Scientist: The target is a nucleotidyltransferase domain-containing protein, possibly just one domain of it: MEELSSLNIDNKTKNDITNIVEELRQYPYVHAVILFGSYAKGRIKPISDIDICVITDKDITFEQKVAIVGLASDKLDISIFGELPLPIQFRVFREGKILFNRDWLTLHRIRIETVREYLDFLPIIERYINREFPKNHHDPIRQSKDH

The starting design is a 75-residue minibinder: NSEFLMRIFRALFDAVKRLASSSDNQDDAMLAVYKFALRLYRKKKDDLDEDEREEVREMLAEMRRLMLEYARKRQ

Predicted starting complex, target first:
Amino acid sequence: MEELSSLNIDNKTKNDITNIVEELRQYPYVHAVILFGSYAKGRIKPISDIDICVITDKDITFEQKVAIVGLASDKLDISIFGELPLPIQFRVFREGKILFNRDWLTLHRIRIETVREYLDFLPIIERYINREFPKNHHDPIRQSKDH
Amino acid sequence: NSEFLMRIFRALFDAVKRLASSSDNQDDAMLAVYKFALRLYRKKKDDLDEDEREEVREMLAEMRRLMLEYARKRQ
């Protein structure tokens, strides 16, 4: 929670985030809670409106998913890491601020796997894009929009 | 004008009710509708008055209750 006190965020939003983290901490299938998007970067709009990313066990149940996403407030979206596109998963680790971590070794393993998968996949996507859209090779595809 | 937004929220609520009463597996569809409703409210709540915001919050809470009941029924 010390990460939270250093951010330029209003007190109501800080309280909402704190309450969400304390609830998620009680779920044994939740490994980490990561602040991502506009709140992690200040006021600049991100590529998505994901504010809290929750890293869970693989293949959690529908009921468990509802319990997690239903903690959203009127200012905060909640997303499950495993459901995000790989480029967004990579950015969660690069840009996110860890609010809760159950087991550091498990989180480190997930981060390494995510980074490896993204970097292995990136040249394949770039080759495909350059074949299909050669005139736009100096402009990023999809610009700054989220996936 | 908030009337169109309220019609959308009521339609999303009706969709969850229909999906929750289906005998088929509707997990992904219900979750998608619920997530969309949550995001729509976050983005558009300032276009609603306080009575309308209360009504939407009640619909979102009831959506969650219906989805959890649907999940328990399928255990």

Where do they meet?

Colleague: All structures and binding outcomes here are computed predictions, not experimental measurements. The binder's second and third helices cover a hydrophobic patch on a target helix, formed by Phe62, Val66, Val69 and Gly70. Nearby lie the target's acidic Asp49, Asp74, Asp77 and Glu83. Each trial alters the best design so far, called the parent, and is compared with it.

Scientist: What does Lys35→Gly do in the binder's second helix?

Colleague: It is predicted to bind far worse. Lys35 forms a salt bridge with target Glu83, whereas the variant cannot be placed reliably on the target. Glycine removes the charge and tends to destabilize helices, and either effect could contribute.

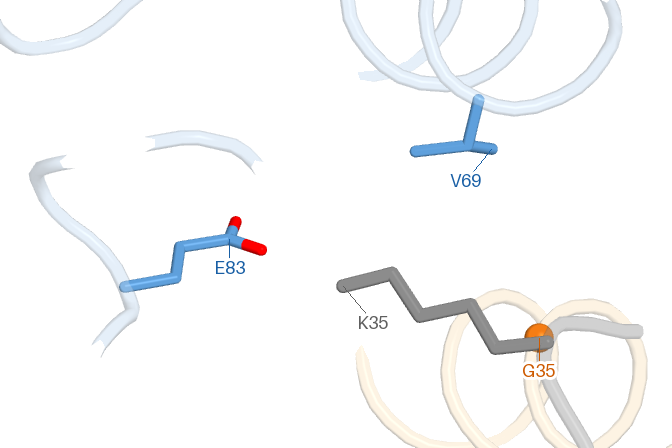
Lys35→Gly near target Val69 and Glu83, with the old side chain in gray, the new one in orange and target residues in blue. The close-ups each come from a single predicted structure, whose polar contacts are dashed; a bond that most other predictions lack is treated as absent in the text.

Scientist: How about Asp27→Asn/Leu31→Arg/Lys45→Val/Ala71→Gly?

Colleague: That set is predicted to be severely damaging. In the parent, Asp27 and Ala71 rest against target Phe62, Leu31 against target Lys65, and Lys45 against target Asp74. The variant has no dependable bound arrangement. Arginine beside Lys65 might cause repulsion, but no single mutation can be blamed.

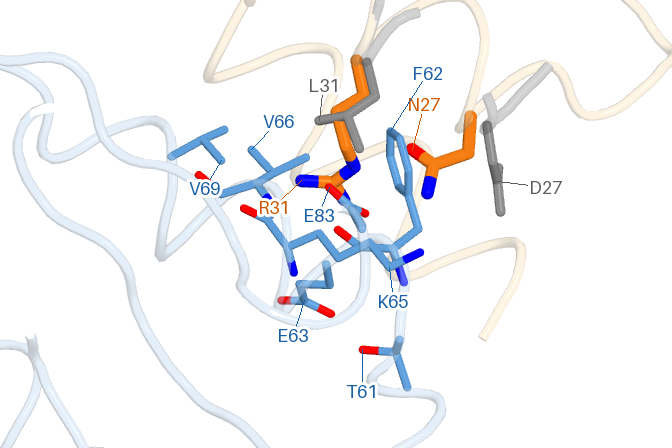
Leu31→Arg and Asp27→Asn, overlaid on the parent's pose, near target Phe62 and Lys65.

Scientist: And Arg42→Tyr, in the second helix?

Colleague: It is predicted to be tolerated, with no real gain, so the parent stays. Arg42 makes salt bridges to target Asp49 and Asp77, while tyrosine lies against target Ala72, Ser73 and Asp74. Elsewhere, binder Ala71 leaves target Phe62, but Lys45 gains a salt bridge to target Asp74 and Leu31 reaches target Val66 and Val69. The gains and losses may cancel.

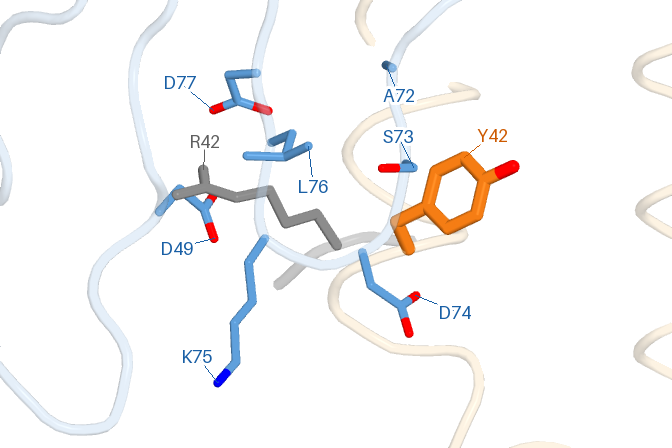
Arg42→Tyr with target Asp49 and the stretch from Ala72 to Asp77.

Scientist: What happens with Tyr70→Ser/Ala71→Lys in the third helix?

Colleague: Predicted binding is much worse. Both original residues touch target Phe62, and the variant's position becomes uncertain. A small polar group and a long charged one probably make poor neighbours for that ring, though their effects cannot be separated.

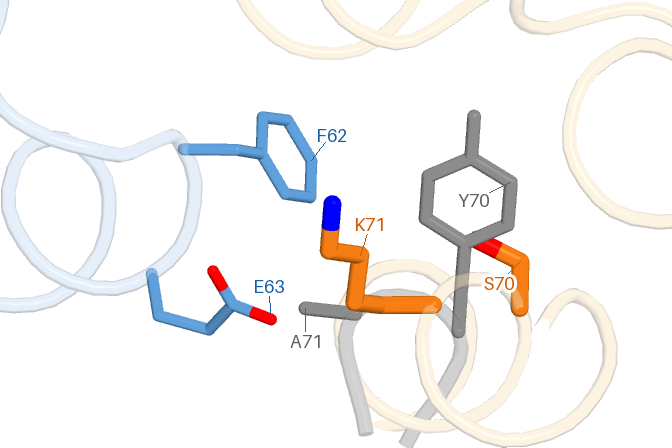
Tyr70→Ser/Ala71→Lys beside target Phe62 and Glu63.

Scientist: What about Lys45→His/Met67→Gln?

Colleague: This pair is predicted to be very damaging. Binder Lys45 lies against target Asp74, and Met67 covers target Phe62 and Val66. No trustworthy complex emerges after the change. Histidine is mostly uncharged and glutamine brings a polar amide to a greasy surface, so either end of the interface could suffer.

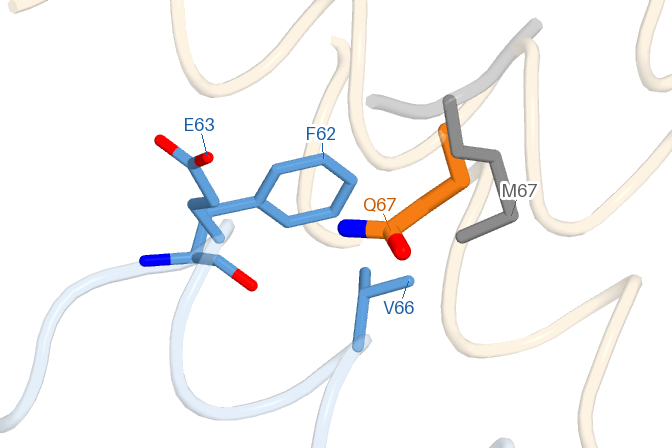
Met67→Gln, overlaid on the parent's pose, with target Phe62, Glu63 and Val66.

Scientist: How does Lys43→Glu/Met67→Phe/Tyr70→Asn/Gln75→Ser fare?

Colleague: It is predicted to bind far worse. Binder Lys43 has no stable partner, but Met67 and Tyr70 meet target Phe62, and Gln75 hydrogen-bonds to target Glu63. Disturbing that cluster is a plausible cause, although the variant's placement is too uncertain to tell.

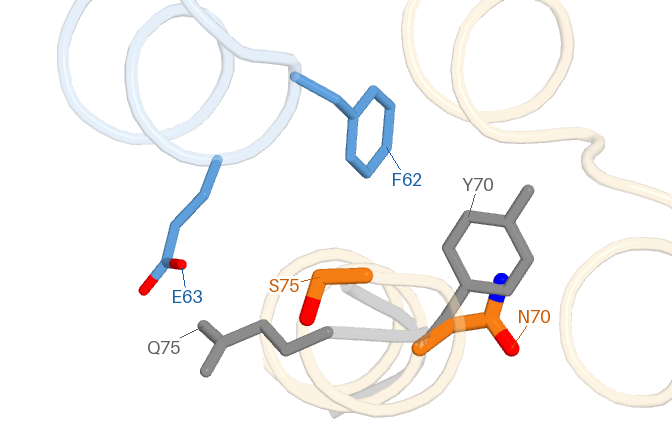
Tyr70→Asn and Gln75→Ser, overlaid on the parent's pose, near target Phe62 and Glu63.

Scientist: And Asp27→Glu/Leu38→Gln, both in the second helix?

Colleague: The pair is predicted to be advantageous, and this design becomes the parent. Glu27 keeps the contact with target Phe62. Leu38 only grazes target Val69, whereas glutamine hydrogen-bonds to its backbone. Binder Tyr41 also gains contact with target Asp74, and Arg64 with target Gly70 and the Ala67 backbone, while Tyr70 leaves Phe62. An amide suits an accessible backbone group, so Gln38 may be responsible, but it is not tested alone.

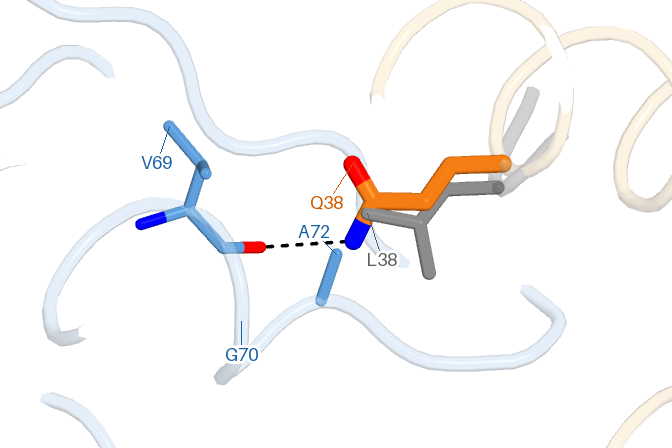
Leu38→Gln with target Val69, Gly70 and Ala72.

Scientist: What does Lys45→Arg do, further along that helix?

Colleague: It is predicted to bind better and is carried forward. In the parent, lysine touches target Asp74 and hydrogen-bonds to its backbone. Arginine instead forms a salt bridge with the side chain, perhaps because its broad, flat guanidinium group reaches the carboxylate more easily.

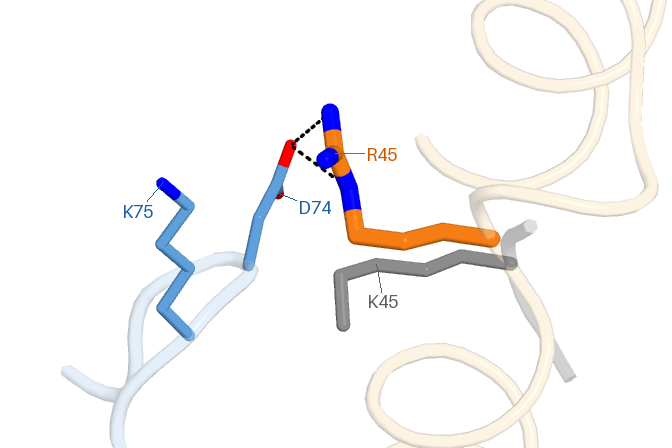
Lys45→Arg beside target Asp74 and Lys75.

Scientist: And Tyr41→Asn, one turn back?

Colleague: That is predicted to be damaging. Asparagine hydrogen-bonds to target Asp74, replacing the ring's packing there, and binder Arg39 loses its links to target Asp77 and Ser79. The new bond apparently does not repay those losses.

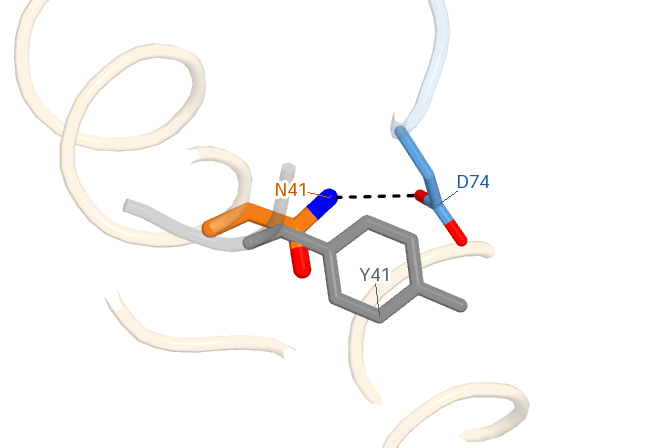
Tyr41→Asn beside target Asp74.

Scientist: What comes of Leu68→Phe in the third helix?

Colleague: Predicted binding is about the same, so leucine stays. Leucine touches target Val66, and phenylalanine extends to target Glu63 and Ala67 too. There seems to be room for a ring, but no reward for the extra contact.

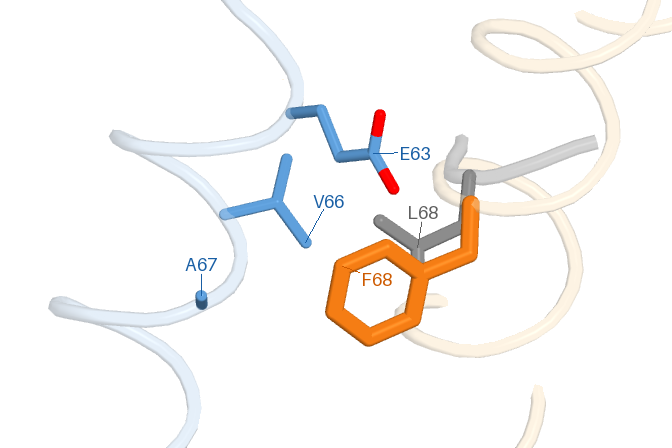
Leu68→Phe with target Glu63, Val66 and Ala67.

Scientist: What about Lys17→Glu in the first helix?

Colleague: The charge reversal is predicted to be neutral and is not kept. Neither side chain has a lasting contact with the target, which probably explains the indifference.

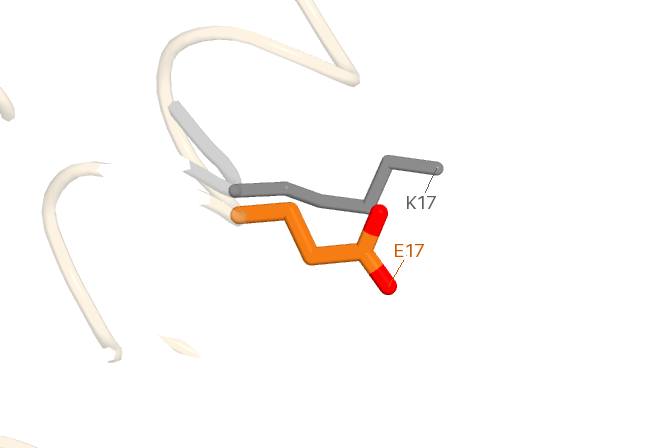
Lys17→Glu, with no target residue close enough to draw.

Scientist: And Arg57→Ile in the third helix?

Colleague: The variant is predicted to bind worse. Arg57 forms a salt bridge with target Asp74, while isoleucine finds no steady partner. This suggests that positive charge near that acidic loop matters.

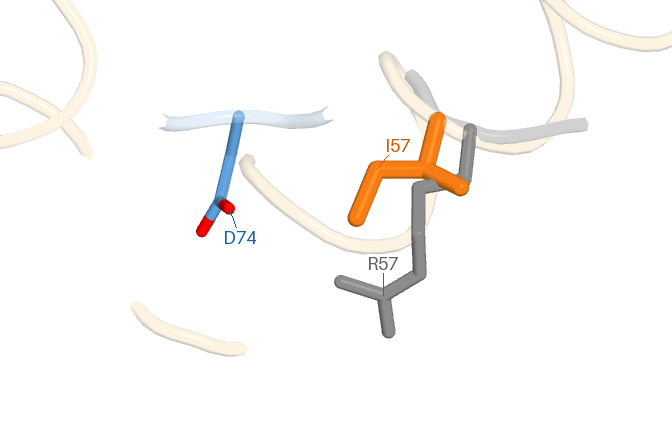
Arg57→Ile near target Asp74.

Scientist: How does Leu31→Trp do in the second helix?

Colleague: It is predicted to be damaging. Leucine rests against target Lys65, and tryptophan adds target Phe62, Val66 and Val69, while binder Arg39 loses its hydrogen bond to target Ser79. The contacts do not clearly explain the result, though the bulky ring might shift how the helix sits.

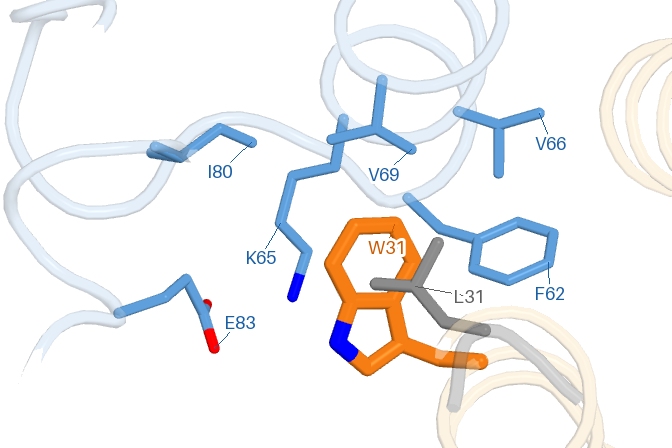
Leu31→Trp among target Phe62, Lys65, Val66 and Val69.

Scientist: What about Asp14→Ala/Lys35→Arg?

Colleague: Together they are predicted to be tolerated, without enough change to replace the parent. Binder position 14 has no steady target contact either way. In this parent, Lys35 touches target Val69, pairs with Asp77 and hydrogen-bonds to the Ile78 backbone, and arginine does the same. Binder Arg39 again loses its bond to target Ser79, so that loss alone probably does not explain the tryptophan result.

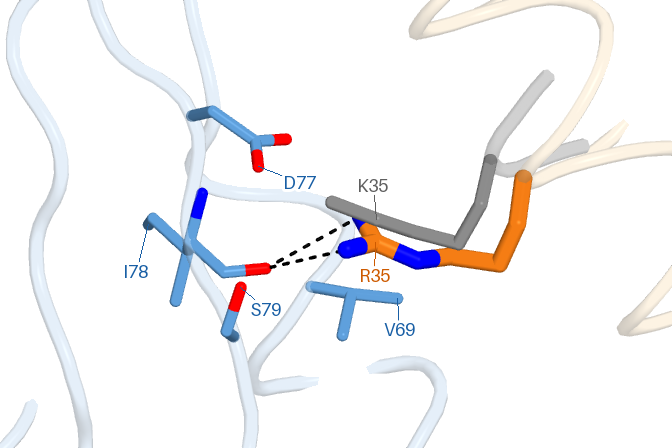
Lys35→Arg with target Val69, Asp77, Ile78 and Ser79.

Scientist: And Leu12→Gln/Lys35→Arg/Asp47→Glu/Arg64→Lys?

Colleague: This combination is predicted to bind better and becomes the parent. Binder positions 12 and 47 make no lasting target contact before or after, and Arg35 retains the lysine's partners. Lys64 touches target Gly70 as arginine does, but adds a hydrogen bond to its backbone. That bond is a plausible contributor, although the gain belongs to the whole set.

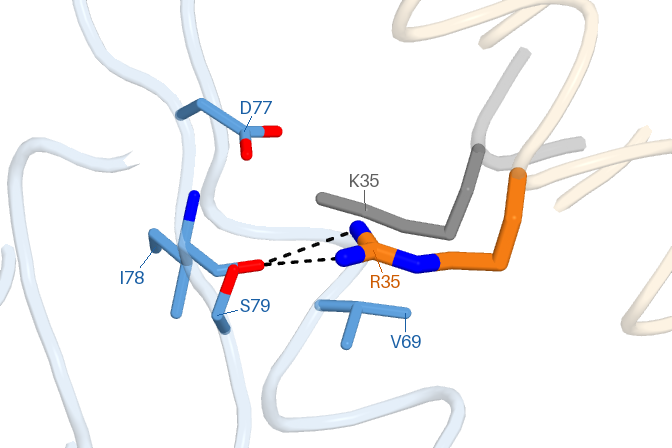
Lys35→Arg with target Val69, Asp77, Ile78 and Ser79.

Scientist: What happens with Arg35→Met/Arg45→Ile/Lys64→Glu/Arg72→Glu?

Colleague: It is predicted to bind far worse. In the parent, Arg35 engages target Asp77 and Ile78, Arg45 and Lys64 bond to the backbones of target Asp74 and Gly70 respectively, and Arg72 just brushes target Glu63. The variant settles into no convincing complex. Every mutation removes a positive charge, and the glutamates add negative ones, which probably suits this acid-rich site badly.

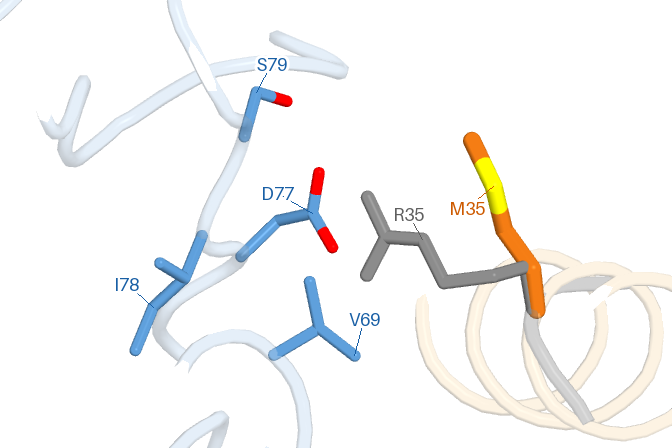
Arg35→Met, overlaid on the parent's pose, near target Val69, Asp77, Ile78 and Ser79.

Scientist: Which design is best overall?

Colleague: The one carrying Leu12→Gln/Asp27→Glu/Lys35→Arg/Leu38→Gln/Lys45→Arg/Asp47→Glu/Arg64→Lys. It is predicted to bind far better than the start, with a confidently modelled interface.

Its sequence is: NSEFLMRIFRAQFDAVKRLASSSDNQEDAMLAVYRFAQRLYRKKRDELDEDEREEVREMLAEMKRLMLEYARKRQ

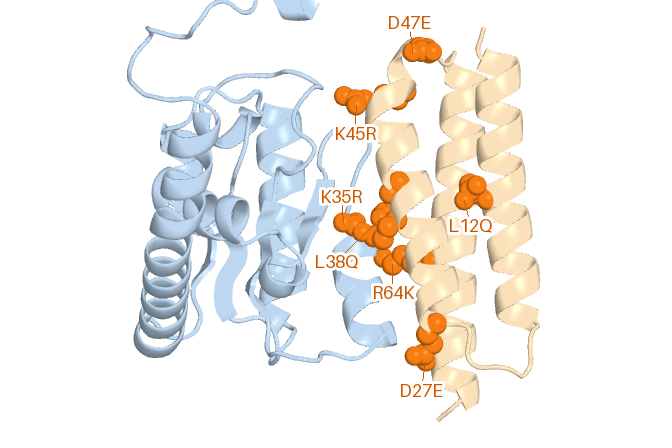
The final complex, with the target in pale blue, the binder in pale orange and side chains that differ from the start as orange spheres.

Scientist: So what does this target want from a binder?

Colleague: The predictions favor a largely nonpolar face against the target helix from Phe62 to Gly70, supplied by binder Met30, Leu31, Tyr34, Met67, Leu68 and Ala71, with Glu27 alongside. They also favor hydrogen-bond donors that reach that helix's backbone, as Gln38 and Lys64 do, though each arrives with other mutations.

Around the target's aspartates, they favor long, positive side chains: lysine or arginine at binder position 35 for Asp77, and arginine at 45 and 57 for Asp74, with the Tyr41 ring beside them. Binder Arg42 pairs with target Asp51 in the final design, although tyrosine is tolerated there in the starting one.

They argue against glycine at binder position 35, tryptophan at 31, asparagine at 41 and isoleucine at 57. Combinations that strip positive charge from the interface, or make the third helix more polar against target Phe62, are also best avoided. Touching more of the target does not by itself improve predicted binding.